# Changing a minibinder against a NERD domain-containing protein

The starting design is a 66-residue helical minibinder that rests its second and third helices against its target, a NERD domain-containing protein. All structures and outcomes here come from prediction, with no affinity measured.

Target sequence: MEDPGEHLVGQYLKEIKNCDFVEFNLQTKKVQGEIDVVGINSSDKIVYICEVATHLGGLQYVKNNQPDNVGRFIKKFEKDINYANNNFINFKKVFMLWTPIIIKPKKETKHNQWRDLENIEKHFKKKYNIQLEIIYNEGYYECINQLRTVAKNTTYAMTSPIMRFLQIEEKLKKITKNRNQIPPSVMQI

Starting design: MTPEERRGIEELESTGIPGILVQYGKRNGEDAAVRVMATALRKAVPGLSDEDAAAFLAKFRERLRQ

Here is the predicted structure of the unmutated complex.
Amino acid sequence: MEDPGEHLVGQYLKEIKNCDFVEFNLQTKKVQGEIDVVGINSSDKIVYICEVATHLGGLQYVKNNQPDNVGRFIKKFEKDINYANNNFINFKKVFMLWTPIIIKPKKETKHNQWRDLENIEKHFKKKYNIQLEIIYNEGYYECINQLRTVAKNTTYAMTSPIMRFLQIEEKLKKITKNRNQIPPSVMQI
Amino acid sequence: MTPEERRGIEELESTGIPGILVQYGKRNGEDAAVRVMATALRKAVPGLSDEDAAAFLAKFRERLRQ
Repeated sequence: MEDPGEHLVGQYLKEIKNCDFVEFNLQTKKVQGEIDVVGINSSDKIVYICEVATHLGGLQYVKNNQPDNVGRFIKKFEKDINYANNNFINFKKVFMLWTPIIIKPKKETKHNQWRDLENIEKHFKKKYNIQLEIIYNEGYYECINQLRTVAKNTTYAMTSPIMRFLQIEEKLKKITKNRNQIPPSVMQI
Repeated sequence: MTPEERRGIEELESTGIPGILVQYGKRNGEDAAVRVMATALRKAVPGLSDEDAAAFLAKFRERLRQ
């Protein structure tokens, strides 16, 4: 069962990346673990393989009392690369990390999520010649805004809970804006 | 069924798509998974006859029921 962050990613793949379908928490039978979100664009032969970490304090993974953001996501995406190479040979493969908040520390610290993202990205470029797409901060907010635009412009009732919520929100904004153009009520007395 | 069409079906079956759609069908229903598989089949094997497509999809539907 996907969490809200995974559901948001799935809707982005469907609505913005034009995936025919998305699947969540895909079990990879040969490798222990799962892929958080997979999207397939059959027409263009693109598979989107996404890991999702929805934490408002950013990435603070630890192993043996040591920072482990880099090690954790290297392990996750190496599993994903193996899966994609075995199962989507003739597809373009796009690997994405979705993490809404990444905090840049003001001082050098043992936990430095900003540096960790750079190291993860460099690792996959160097070892696999893969540009890992990392969606965070302003980039994550822009993805939400793209979904809002879709919701605003869609006239039929969308079945996705997050998209339906956005449709309701956009409708309420329009209705409330029109009412707020009415002068404030005057004192009845 | 032509040899080219058979190769297209084998290629589709060799991808992760059928396995993903089995899991997808558990979440979204058998009919939804079959519709998505039909779309993938049309794109992989555009010249496939309706009869051969129906046979493929019937076999896939049986897989969903396991």

The binder's I20, L21, Y24 and V36 gather around F21 on a target strand, while its I17 lies against the target's I40 and F88. Polar contacts border this hydrophobic core: binder Q23 and R27 engage target E23 and the nearby backbone, and binder K43 pairs with target D20.

Each trial alters the template, meaning the best design so far, and is compared with it. Changes always name binder residues.

## Trial 1: E11->W

Q: What does a large aromatic residue do in the first helix?

A: E11->W is predicted to strengthen binding. The glutamate's hydrogen bond to target N90 gives way to tryptophan packing against target K45 and F91. The broad ring plausibly buries enough nonpolar surface to repay that loss. W11 joins the template.

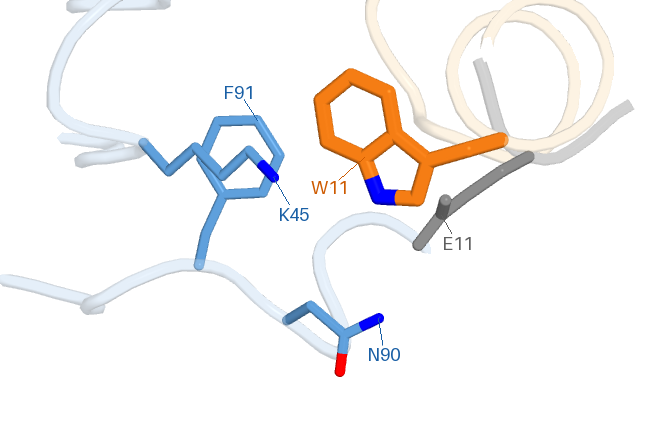
E11->W beside target K45, N90 and F91, with the old side chain gray, the new one orange and target residues blue. Only one of the repeated predictions is pictured each time, with dashes for its possible hydrogen bonds; the text goes by what most predictions agree on, which may be fewer bonds.

## Trial 2: Q23->F

Q: Can phenylalanine replace this glutamine in the second helix?

A: With Q23->F, computed binding goes down sharply. The glutamine hydrogen-bonds to target E23 and the backbone of target F24, N25 and Q27. The variant cannot be placed reliably, probably because a phenyl ring can supply none of those bonds.

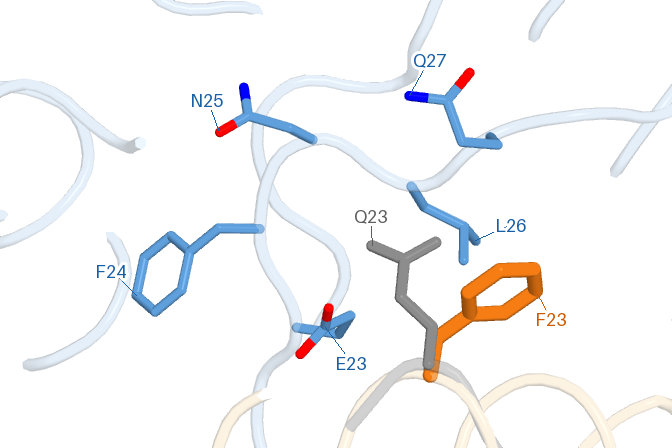
Q23->F, overlaid on the template's pose, with target E23, F24, N25, L26 and Q27.

## Trial 3: G16->A

Q: How much does one added methyl group matter early in the second helix?

A: G16->A scores far below the template. Alanine keeps the backbone hydrogen bond to target N87 and adds contact with target N87 and F88, but the binder's I17 loses touch with that phenylalanine. The methyl may act as a wedge where glycine lets the helix sit close.

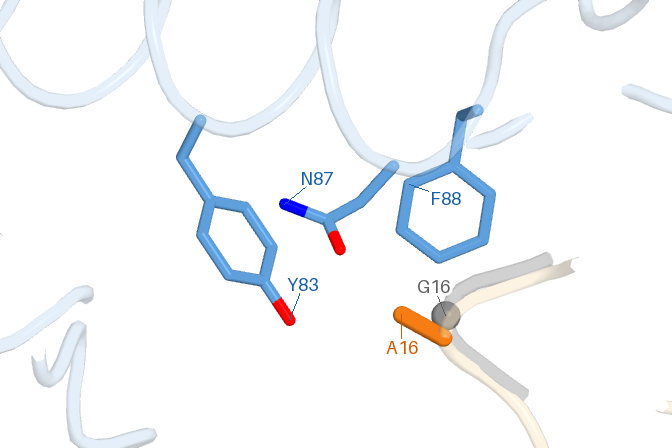
G16->A with target Y83, N87 and F88.

## Trial 4: I20->V + R27->K

Q: What follows from two conservative changes in the second helix?

A: I20->V + R27->K is predicted to bind much more weakly. Lysine preserves arginine's salt bridge to target E23 and its hydrogen bond to the backbone of target F24. Valine, one carbon smaller than isoleucine, no longer reaches target F88. Binder I17 also loses that ring, and binder Q23 lets go of target E23. A looser core is a likely cause, though this trial does not separate the changes.

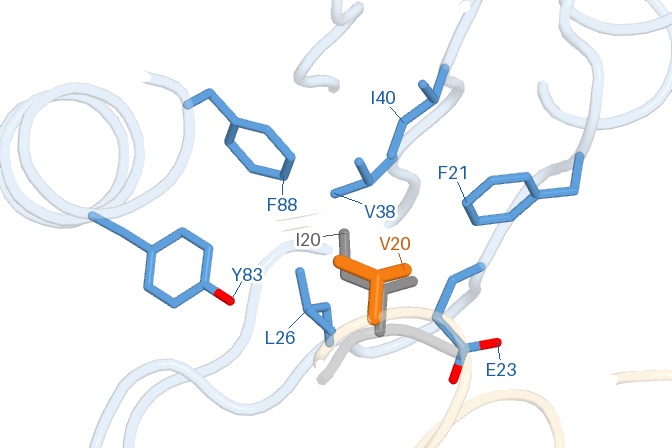
I20->V among target F21, E23, L26, I40 and F88.

## Trial 5: Y24->F + K43->G

Q: What if tyrosine loses its hydroxyl and lysine its whole side chain?

A: Y24->F + K43->G is predicted to destabilize the complex greatly. In the template, Y24 leans on target F21, while K43 forms a salt bridge with target D20 and a hydrogen bond with target S43. No trustworthy arrangement emerges for the variant. Glycine removes those polar links and may loosen the third helix, but the missing hydroxyl could also matter.

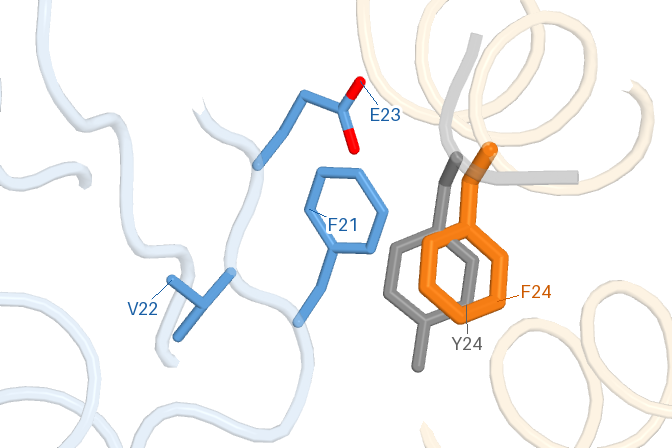
Y24->F near target F21, V22 and E23.

## Trial 6: R27->K + K43->Q

Q: Can other polar residues stand in at two salt bridges?

A: R27->K + K43->Q scores about level with the template, which stays as it is. K27 retains the links to target E23 and the target backbone. Q43 gives up the salt bridge with target D20, but hydrogen-bonds to target S42 and rests against target S43. In this pairing, a charge at binder position 43 appears dispensable.

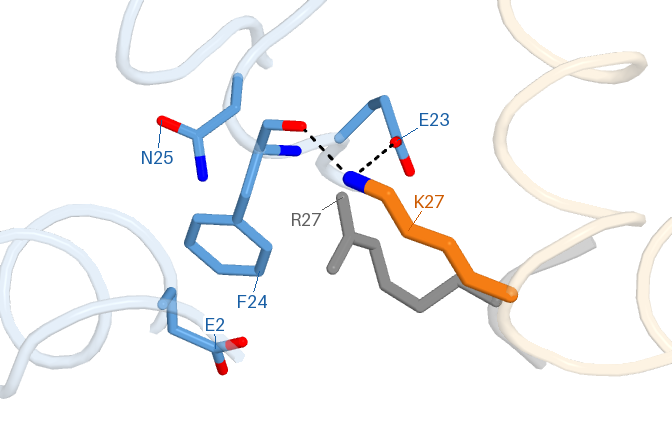
R27->K with target E2, E23, F24 and N25.

## Trial 7: K43->L

Q: How does a hydrophobic residue fare at position 43?

A: K43->L sends computed binding far down. Lysine's partners are the target's D20, S42 and S43, all polar, and with leucine the binder's placement becomes uncertain. Given the glutamine result, this patch seems to need a hydrogen-bonding partner more than a positive charge.

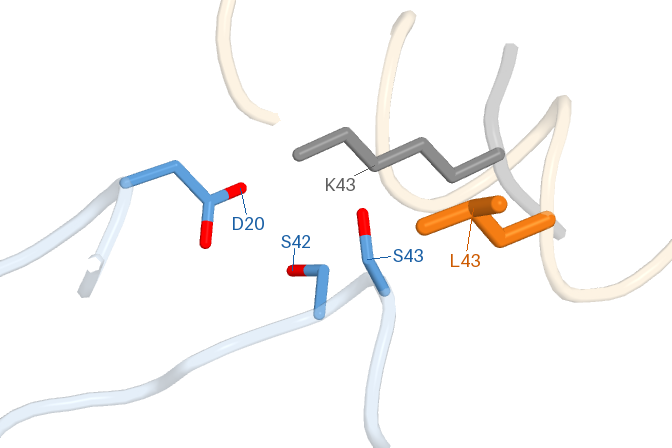
K43->L beside target D20, S42 and S43.

## Trial 8: R27->Y

Q: Can tyrosine take over from arginine at position 27?

A: R27->Y is predicted to weaken binding severely. Arginine ties into target E23 and the backbone of target F24, whereas the variant yields no dependable model of the complex. Lysine can make both links, so a flexible, positively charged side chain is probably what tyrosine fails to replace.

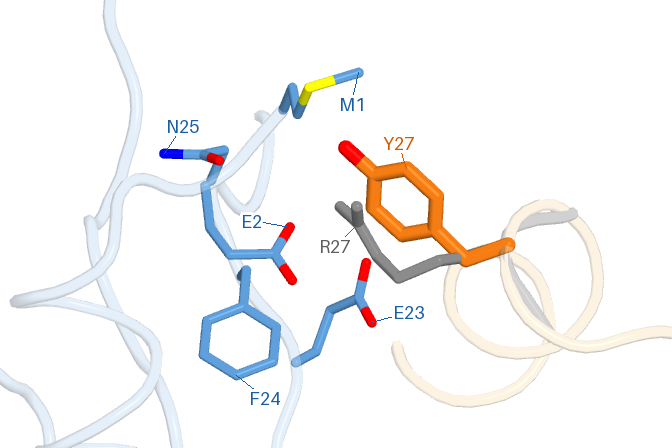
R27->Y, superimposed on the template's pose, with target E2, E23, F24 and N25.

## Trial 9: I20->A

Q: What happens when position 20 is trimmed to a methyl group?

A: The I20->A variant scores far below the template. Alanine still touches target F21 and L26 but loses isoleucine's contacts with target E23, I40 and F88. Binder I17 slips off target F88 too. This suggests an underfilled pocket, and supports suspecting the valine in trial 4.

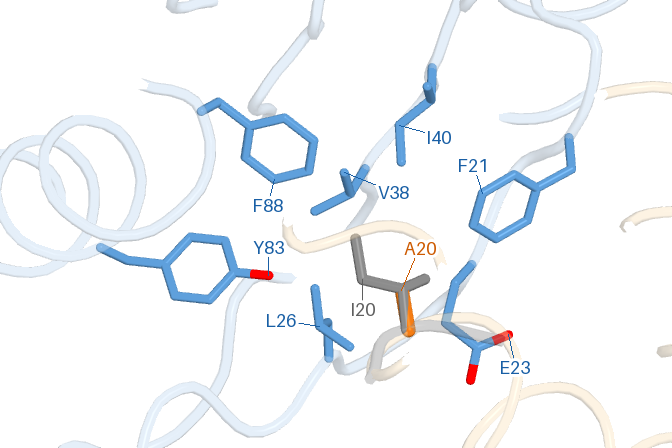
I20->A among target F21, E23, L26, I40 and F88.

## Trial 10: A40->V

Q: What does a little more bulk do in the third helix?

A: With A40->V, computed binding goes up. Alanine only grazes target S42, and valine brushes target D20 and F21 as well. Elsewhere, binder T15 meets target F91 and binder R27 settles against target F24. Valine may fill spare room, although such light contacts do not fully explain the gain. The template now carries W11 and V40.

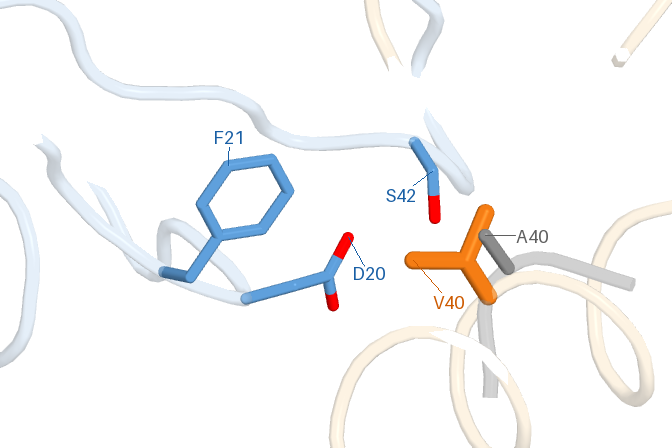
A40->V with target D20, F21 and S42.

## Trial 11: T15->S + G16->P

Q: How do serine and proline behave where the loop enters the second helix?

A: T15->S + G16->P is predicted to bind far more weakly. Serine keeps little of threonine's contact with target F91. Proline presses against target N87 and F88, but the backbone hydrogen bond to N87 disappears, as might be expected of a residue with no amide hydrogen. Binder I17 again loses target F88. The echo of G16->A suggests crowding, though serine may contribute.

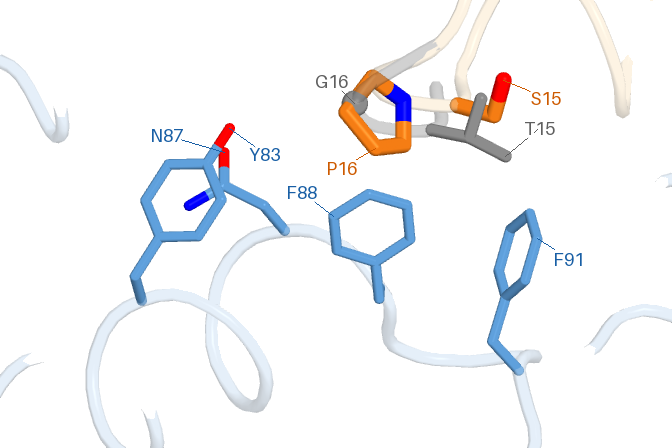
T15->S + G16->P near target Y83, N87, F88 and F91.

## Trial 12: Q23->I + N28->Y

Q: What if two amide side chains become more hydrophobic?

A: Q23->I + N28->Y is predicted to destabilize the complex markedly. Isoleucine loses glutamine's hydrogen bonds and only skims target E23 and L26. Tyrosine, like the asparagine before it, hardly engages the target. Together with trial 2, this points to the lost glutamine network, without clearing the tyrosine.

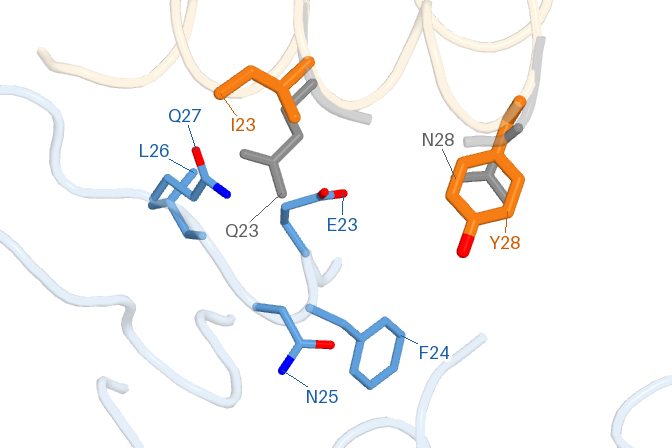
Q23->I + N28->Y with target E23, F24, N25, L26 and Q27.

## Trial 13: I17->K + K43->L

Q: What comes of adding a charge at position 17 and removing one at 43?

A: Computed binding goes down steeply with I17->K + K43->L. The template's I17 nestles among target F21, I40 and F88, and its K43 pairs with target D20. How the variant sits is unresolved. Burying lysine among hydrophobic residues is probably costly, but K43->L alone already causes a large drop, so the effect of I17->K is unknown.

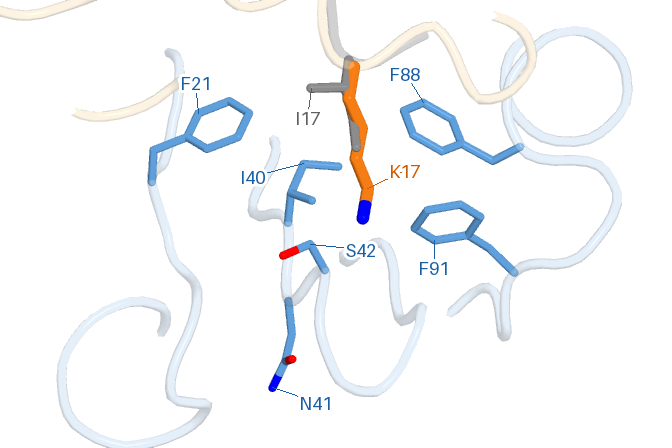
I17->K, laid onto the template's pose, with target F21, I40, F88 and F91.

## Trial 14: G19->D

Q: What does a negative charge do at position 19?

A: G19->D leaves computed binding essentially unchanged. Glycine has no lasting contact here, while aspartate forms a salt bridge with target K29. Meanwhile, binder T15 loses target F91. That loss, or the cost of pulling water off the charges, may cancel the benefit. The template keeps G19.

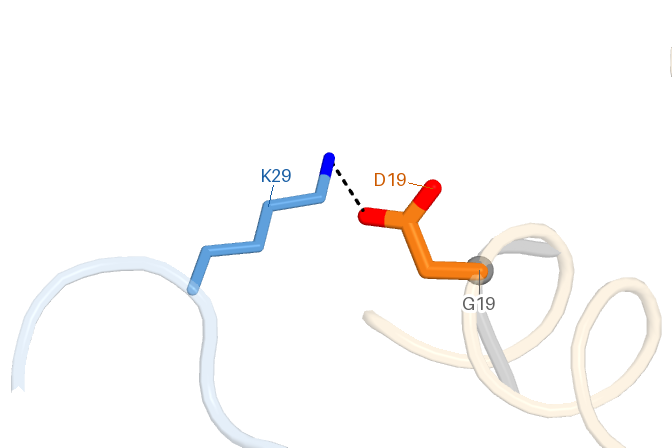
G19->D beside target K29.

## Trial 15: I17->F + L21->A

Q: Can one hydrophobic residue grow while its neighbour on the helix shrinks?

A: I17->F + L21->A scores far below the template. Both original residues touch target F21, and I17 also meets target I40 and F88. The variant's position is too uncertain to read contacts from. The rigid ring may fit poorly, alanine may leave a gap, or both.

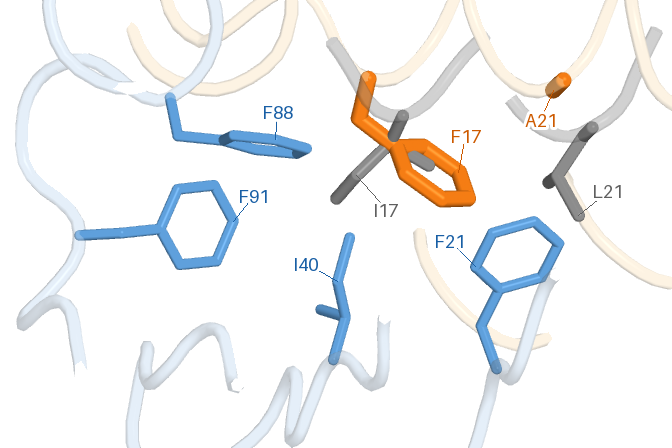
I17->F + L21->A with target F21, I40, F88 and F91.

## Trial 16: W11->E + A44->M

Q: What if glutamate returns to position 11 and methionine enters at 44?

A: W11->E + A44->M is predicted to bind more tightly. Tryptophan's packing against target K45 and F91 is replaced by a salt bridge from glutamate to that lysine. Methionine reaches target F91 from a position where alanine makes no consistent contact. The pair may divide tryptophan's job, matching charge to charge and nonpolar chain to ring, but neither change is tested alone on this template. Both are kept.

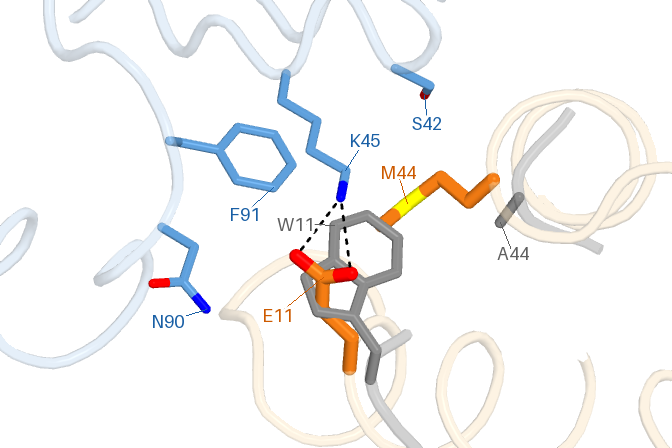
W11->E + A44->M with target S42, K45, N90 and F91.

## The final design: A40->V + A44->M

The design from trial 16 is the best overall and scores far above the start. With glutamate back at position 11, it differs only by V40 and M44, both in the third helix.

Final design: MTPEERRGIEELESTGIPGILVQYGKRNGEDAAVRVMATVLRKMVPGLSDEDAAAFLAKFRERLRQ

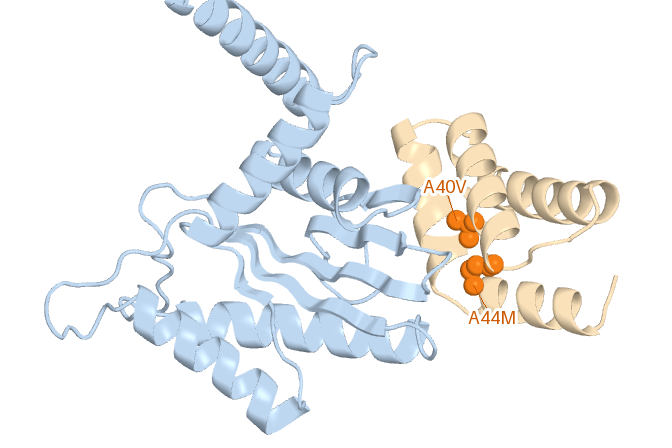
The final complex, with the target pale blue, the binder pale orange and the side chains from A40->V + A44->M as orange spheres.

## What this target wants from a binder

The predictions favor a closely fitted hydrophobic face over the target's F21, I40, F88 and F91. The binder's I17, I20, L21, Y24 and V36 supply it, and V40 and M44 extend it. Position 20 appears to need isoleucine's reach, while position 16 does best as glycine, with its backbone bonded to target N87.

Around that face, they favor polar binder residues: glutamine at 23 for the target's backbone, arginine or possibly lysine at 27 for target E23, and lysine or possibly glutamine at 43 for the patch around target S42. Glutamate at 11 suits target K45 when methionine covers target F91.

The changes to avoid are shrinking binder position 20, adding a side chain at 16, and putting aromatic or aliphatic residues in place of the polar ones at 23, 27 and 43. An extra salt bridge, like the one from position 19, does not by itself ensure tighter predicted binding.